# Substitutions in a nanobody against a Sel1 repeat protein

The site on this betaproteobacterial Sel1 repeat family protein mixes aromatic and aliphatic side chains with polar and charged ones, spread over helices and loops. A binder has to cover the greasy patches while finding partners for the polar groups it buries among them.

Target sequence: MLTPLAEQGDGPAMWMLASMPMVRDRALSDQDFDRLHRQRAEEAARQGSAEAMFFLGCELDQEPTVAESSRYFQEAAALGHTYAKWCHGLNMLSGRGVDRNETQGLTLIREAAAEKFEGAIQFLSHAYAQGSYGFPKSTELAAEWWAKLKDKDVIPF

Starting nanobody (VHH): EVQLAESGGGLVEPGGSLRLSCAASGRSIIYYAMGWGRQAPGKQRELVATILFDGITNYVDSVKGRFTISRDNAKNTVYLQMNSLKPEDTAVYYCNARFFDYGGEQRNSWGQGTQVTVSS

Backbone model:
């Protein structure tokens, strides 16, 4: 199924094929393999793979490419990528690679939490506990969000 | 994916101070809960200080008031300021990054460690 879709230019299928474990071509150095994988990710992203966009966002998430990284997270988030909503949301809270926008950043984080992203659930629980980011300080709401965590070992040590 | 490199350990007399640094590369630490753990001889590694995405810090009782964790997101670096050091603080100190994989499961990344020895 993936190969016909990828040959037709379906970005999600292109990224799934590029990410599958494969017998490594012995003629490729590690650097050449990484470059080919990066090129495949870039093409899959151009063809609509939110997962490839997220991968590229992670790979570029340092100077001097922070702005480019942030654009990939933004694009992946716009396609509904939950982890990218978390990353883009935090970037907007701090102004990392995008203009600071606390309201929109919090909107993305709430969306990620509604999609059960554990980091975002933990963020909301702490925000209610402390009254951060304009949240009302509420031990009841903090506890309600805390209870949604699958693994309680995710709380601060 | 995130790589952590600790520095700043050494030999210090009781009552002295050290500042540990953890340089992160590969990804921005802004998305991670960061921390410091330590492992004393013959004991299990334990987390002693944490700093969350929103800057909230937590400490185990044995280091409260003496240790301060901080982060500099622009330098992609986490610090542990250790004051009033005691012989029982002797351990290898490890930087910790807690991240979430693509499926949302929590994972840990640890550095290689830096030795802190508190001795007369």

Residues are numbered sequentially along each chain, without an antibody numbering scheme. All structures and binding outcomes here come from computation, and none has been measured. Each variant is built on and compared with the best design so far, called the incumbent. Substitutions are always in the binder.

## Y31F/R98D

Y31F/R98D is predicted to weaken binding. In the starting design, binder Y31 in CDR1 lies against target D61, F73, C87, L90 and N91 and hydrogen-bonds to N91, while binder R98 in CDR3 bonds to the backbone of target V154. The variant cannot be placed reliably. Phenylalanine lacks the hydroxyl, and aspartate brings negative charge toward an acidic target loop, so either could be responsible. The starting design remains the incumbent.

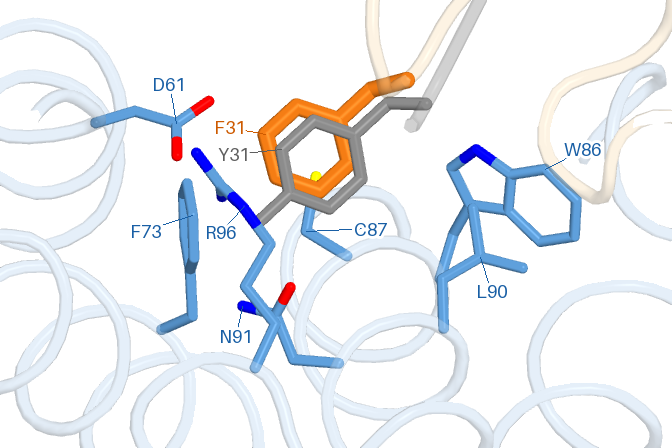
Y31F beside target D61, F73, C87, L90 and N91, with the old side chain in gray, the new one in orange and target residues in blue. Throughout, dashed lines are the polar contacts of just the one model drawn; the discussion ignores those that don't recur across predictions.

## A33I/Y102R

Predicted affinity increases with A33I/Y102R. Binder A33 in CDR1 has no steady contact, whereas the longer isoleucine reaches target Q122. In CDR3, position 102 trades a tyrosine resting on target F54 for an arginine that touches target H81 and forms a salt bridge with E51. Binder G104 and Q106 also gain backbone-mediated hydrogen bonds to target E118. Added packing and charge pairing may both contribute, and the two substitutions are carried forward.

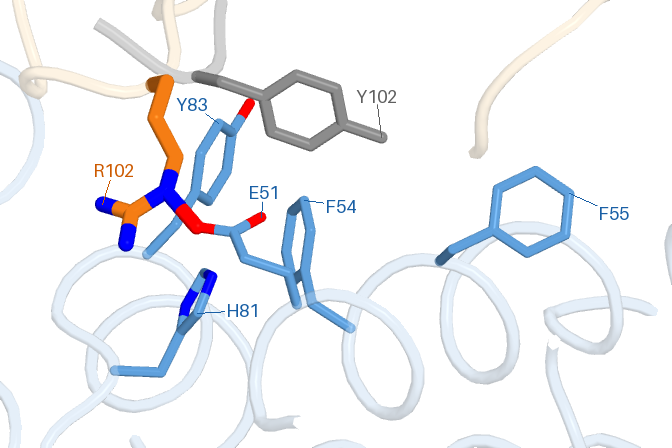
Y102R with target E51, F54, F55, H81 and Y83.

## D101M/G104Y/E105D

D101M/G104Y/E105D, all in CDR3, brings a large predicted loss and is discarded. In the incumbent, binder D101 grazes target Y83 and F117, G104 makes its backbone bond to target E118, and E105 pairs with target K150. No dependable complex emerges for the variant. Bulkier side chains and a shorter acid might disturb the loop's fit, but their effects cannot be separated.

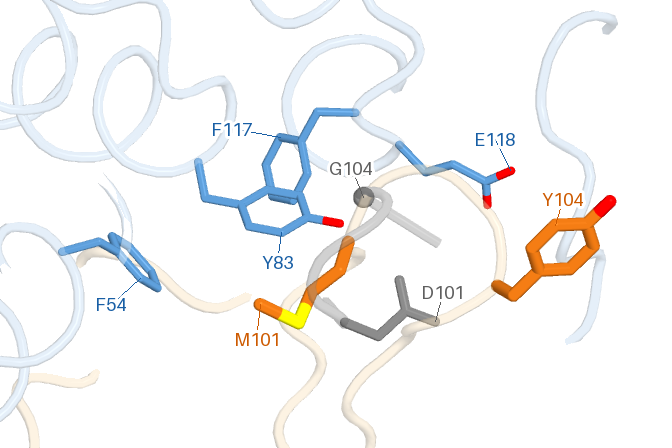
D101M and G104Y near target F54, Y83, F117 and E118.

## I33D/D54S

The modelled interface deteriorates sharply with I33D/D54S, and the pair is dropped. Binder I33 had rested against target Q122, and binder D54 in CDR2 had touched and hydrogen-bonded to target Y133. The variant's position on the target is uncertain. Aspartate at 33 would put a charge where a hydrocarbon fitted, and serine at 54 may be too short to reach the tyrosine.

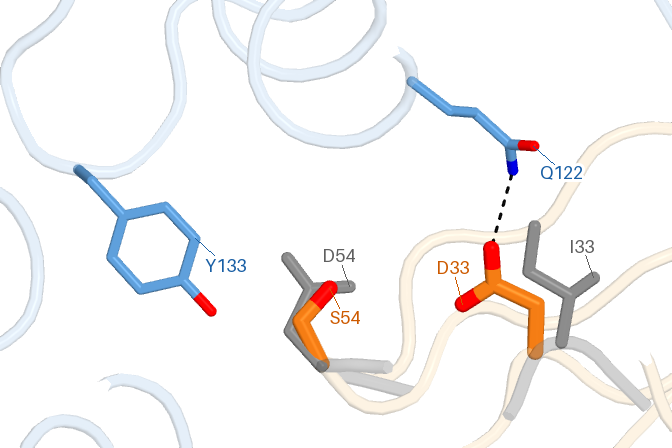
I33D and D54S with target Q122 and Y133.

## T50F/F100H/E105N

T50F/F100H/E105N is predicted to weaken binding greatly. In the incumbent, binder T50 in CDR2 meets target I155, binder F100 in CDR3 covers target Y83, F117, E118 and G119, and binder E105 pairs with target K150. The variant finds no well-defined binding mode. A large ring at 50 may crowd the interface, and asparagine cannot form the salt bridge, but no single cause is established. None of the three is kept.

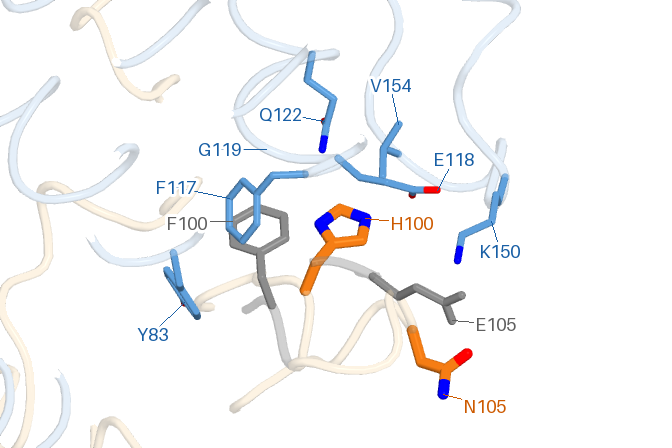
F100H and E105N with target Y83, F117, E118, G119 and K150.

## Y31D/D54E/F100T

Predicted affinity falls steeply for Y31D/D54E/F100T, leaving the incumbent unchanged. Binder Y31 by now hydrogen-bonds to target D61 as well as N91. An aspartate there would give up the ring's packing and face the like charge of D61. The other substitutions lengthen the binder's partner for target Y133 and remove the ring beside target F117. The variant has no trustworthy placement, so these explanations remain inferences.

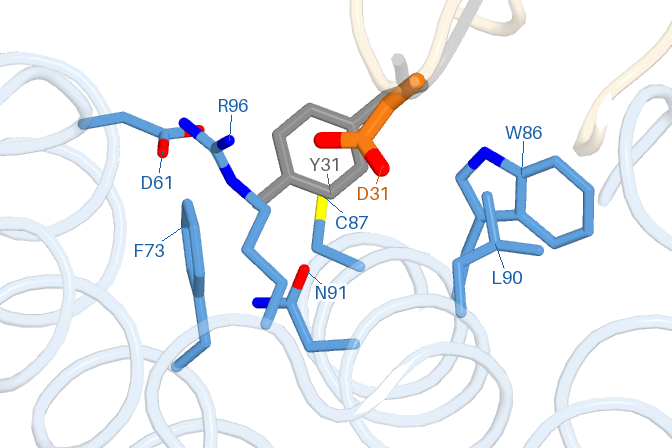
Y31D laid onto the earlier design's pose, among target D61, F73, C87, L90 and N91.

## F53P/G104P

F53P/G104P yields a predicted gain. Binder F53 in CDR2 touches target W86, L90, G119 and F123, and proline keeps only W86 and L90. Its binder neighbors make up ground, with L52 and D54 reaching target F123 and N58 reaching target H126. Proline at 104 has no amide hydrogen, and the backbone bond to target E118 disappears, as does the bond from binder Y31 to target D61. The contacts alone do not explain the gain, though stiffer, reseated loops might. Both prolines enter the incumbent.

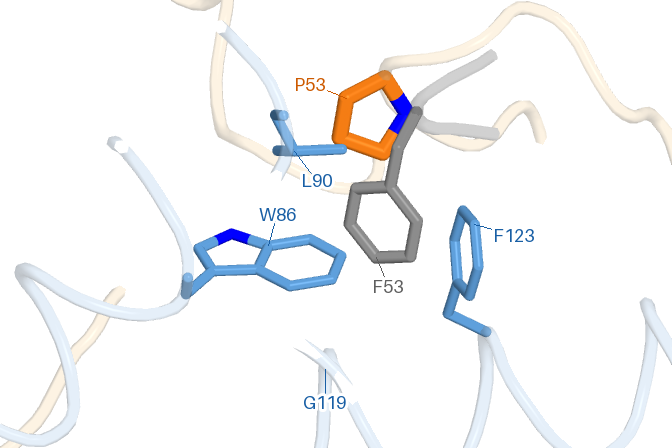
F53P with target W86, L90, G119 and F123.

## I33K

I33K alone causes a large predicted loss. Isoleucine fits against target G119 and Q122, whereas lysine forms a salt bridge with target D153 and the binder shifts. Some contacts are gained, but CDR2 loses those of L52 with target F123, P53 with target L90, and the hydrogen bond from D54 to target Y133. The new ion pair apparently cannot pay for this displacement. Together with the earlier aspartate variant, this suggests that position 33 suits a nonpolar side chain, and isoleucine stays.

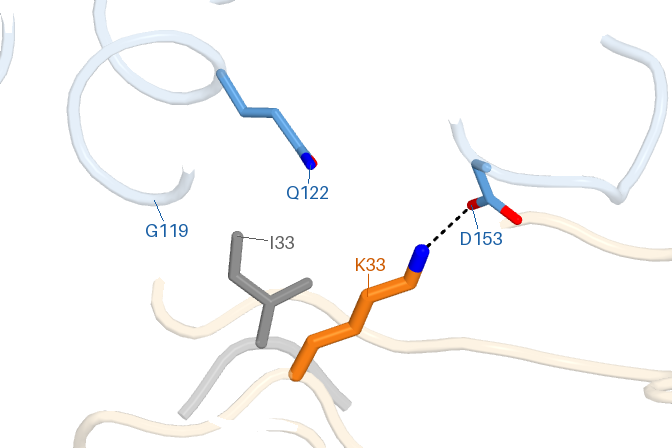
I33K with target G119, Q122 and D153.

## Y31G/D54S/D101T

With Y31G/D54S/D101T the modelled interface deteriorates severely, and the variant is set aside. Glycine removes the binder ring that spans target F73, C87 and L90. Serine again shortens binder D54, which lies against target F123 and Y133. Binder D101 bonds to target Y83 through its backbone, which threonine could in principle still do. No reliable complex is obtained, and the first two changes are the more plausible causes.

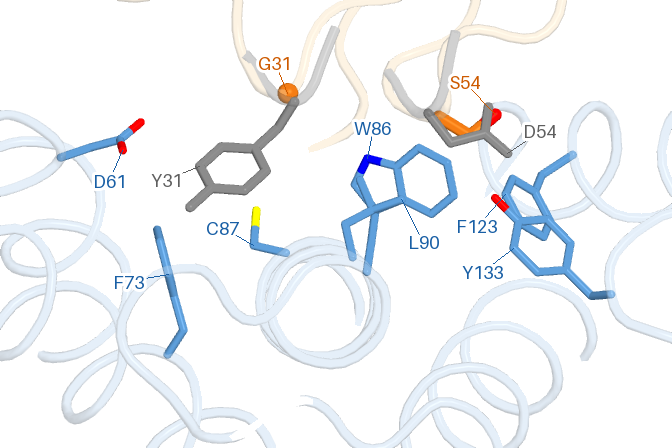
Y31G and D54S laid onto the earlier design's pose, with target F73, C87, L90, F123 and Y133.

## Y32M/F100D

Y32M/F100D leaves predicted affinity about the same. Binder Y32 in CDR1 has no steady contact, and methionine only brushes target Y83. Binder F100 lies against target F54, Y83 and C87, while aspartate touches Y83 and F117. Binder Y31 regains its bond to target D61, and binder R102 loses a backbone bond to target Y83. The ring at 100 thus appears dispensable in this setting. The incumbent is retained.

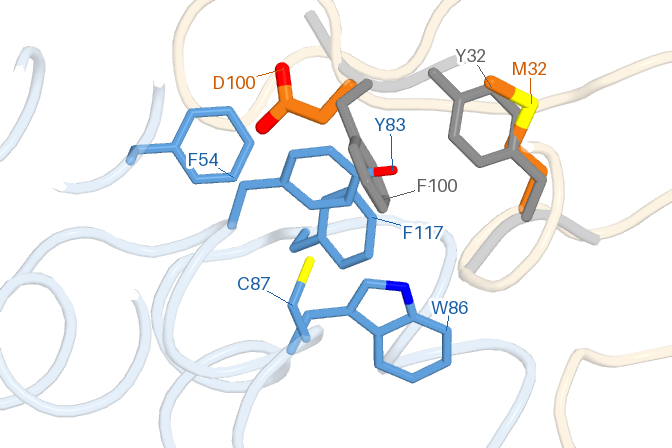
F100D and Y32M with target F54, Y83, W86, C87 and F117.

## Y59I/G103A

Predicted affinity decreases with Y59I/G103A, so neither is adopted. Position 59 in CDR2 skims target I155 as either tyrosine or isoleucine, and alanine at 103 in CDR3 loses the glycine's faint contact with target Y83. Binder R102 loses its backbone bond to Y83, although binder N58 and F100 gain contacts. These mixed changes offer no clear explanation for the loss.

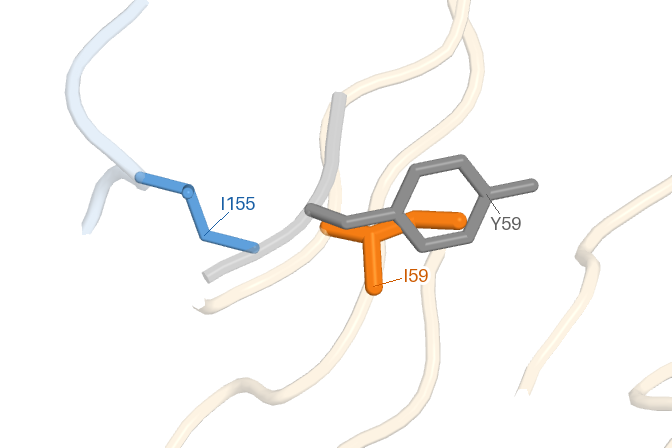
Y59I beside target I155.

## I56T/F100D/E105R

I56T/F100D/E105R is predicted to strengthen binding. Threonine at 56 in CDR2 keeps the isoleucine's contact with target H126. Aspartate at 100 leaves target F54, Y83 and C87 and sits against target E118, despite their like charges. Position 105 has no steady contact as glutamate or arginine. Nearby, binder F99 gains target W86 and binder D101 gains target Y83, while binder D54 loses its packing with target Y133. CDR3 may settle more favorably, but the contacts single out no cause. All three substitutions are carried forward.

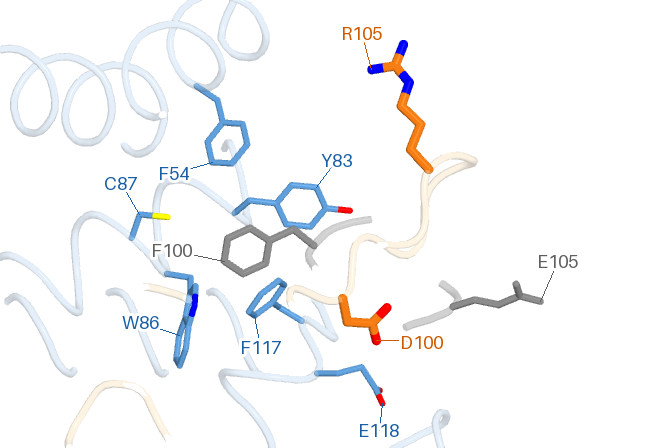
F100D and E105R with target F54, Y83, C87, F117 and E118.

## L52Y

The modelled interface improves with L52Y, which joins the incumbent. Leucine at this CDR2 position touches target F123 and H126. Tyrosine keeps both and also lies against and hydrogen-bonds to target Q122. Binder T56 exchanges packing on H126 for a hydrogen bond, and binder D54 settles back against target Y133, though binder T50 and N58 lose some packing. This gain belongs to one substitution, probably because a ring with a hydroxyl suits a helix face that is both aromatic and polar.

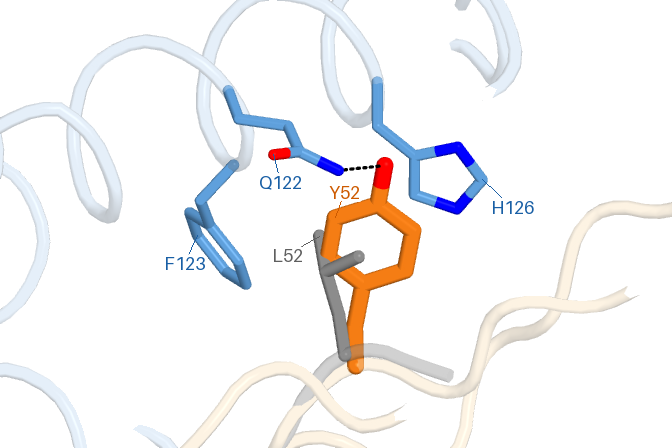
L52Y with target Q122, F123 and H126.

## Y52K/P53M/F99W

Y52K/P53M/F99W produces a heavy predicted loss and is not kept. In the incumbent, binder Y52 engages target Q122, F123 and H126, P53 meets target W86 and L90, and F99 in CDR3 covers target F117, E118 and G119. The variant cannot be positioned with confidence. Lysine replaces a ring with a charge, methionine frees the backbone, and tryptophan may be too large. Any of these could matter.

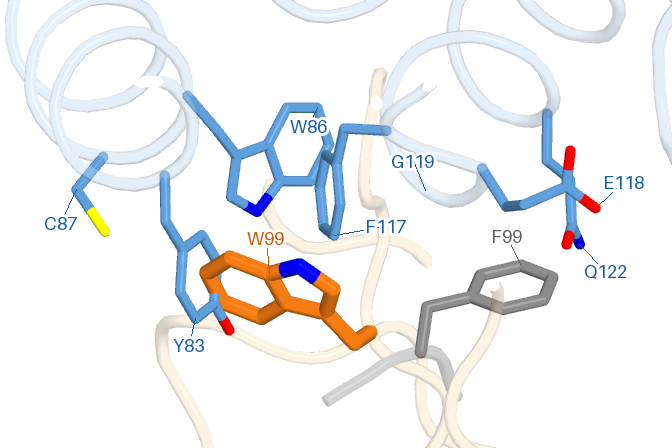
F99W laid onto the earlier design's pose, near target Y83, W86, F117, E118 and G119.

## Y31R/P53R/F99M

Predicted affinity drops markedly with Y31R/P53R/F99M, and the incumbent stands. Binder Y31 now hydrogen-bonds to target D61, N91 and R96. Arginine might pair with D61, but it would also approach the positive R96. A second arginine would face the nonpolar target W86 and L90, and methionine removes the ring beside target F117. With no credible complex for the variant, the loss cannot be apportioned.

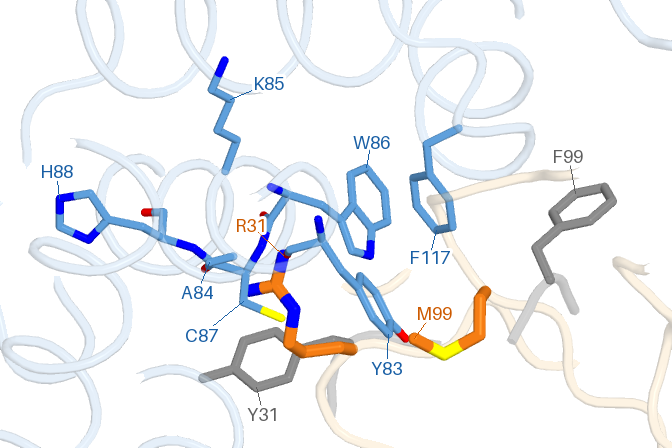
Y31R and F99M laid onto the earlier design's pose, with target Y83, W86, C87 and F117.

## The final design

The best design carries A33I/L52Y/F53P/I56T/F100D/Y102R/G104P/E105R. It is predicted to bind far better than the starting nanobody, and its interface is modelled with confidence.

Final sequence: EVQLAESGGGLVEPGGSLRLSCAASGRSIIYYIMGWGRQAPGKQRELVATIYPDGTTNYVDSVKGRFTISRDNAKNTVYLQMNSLKPEDTAVYYCNARFDDRGPRQRNSWGQGTQVTVSS

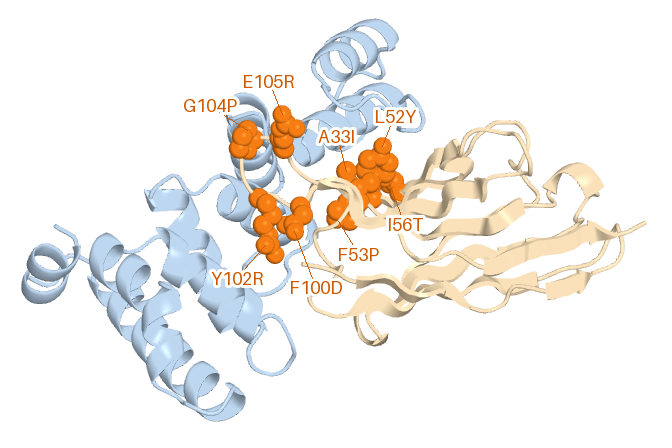
The final complex, with the target in pale blue, the binder in pale orange and side chains that differ from the start as orange spheres.

## What the predictions favor

The predictions favor tyrosines where the target mixes greasy and polar groups. Binder Y31 covers target F73, C87 and L90 while bonding to D61, N91 and R96, and binder Y52 serves target Q122, F123 and H126 in a similar way. Every replacement of Y31 fares worse, although always alongside other substitutions.

Nonpolar side chains suit binder 33 against target G119 and Q122, binder 53 against W86 and L90, and binder 99 against F117. Framework L47 and V60 cover target I155. Polar binder residues complete the interface: D54 bonds to target Y133, T56 to H126, and Q106 to the backbone of K116 and E118. Binder R98 pairs with target D151, and binder N58 and N108 add hydrogen bonds to the same C-terminal stretch.

The clearest thing to avoid is charge at binder 33, even when it offers a salt bridge. Combinations that replace Y31, D54 or F99 are also disfavored. Binder positions 100, 104 and 105 appear to have more latitude, since favorable variants change them and the final interface does not rest on their contacts.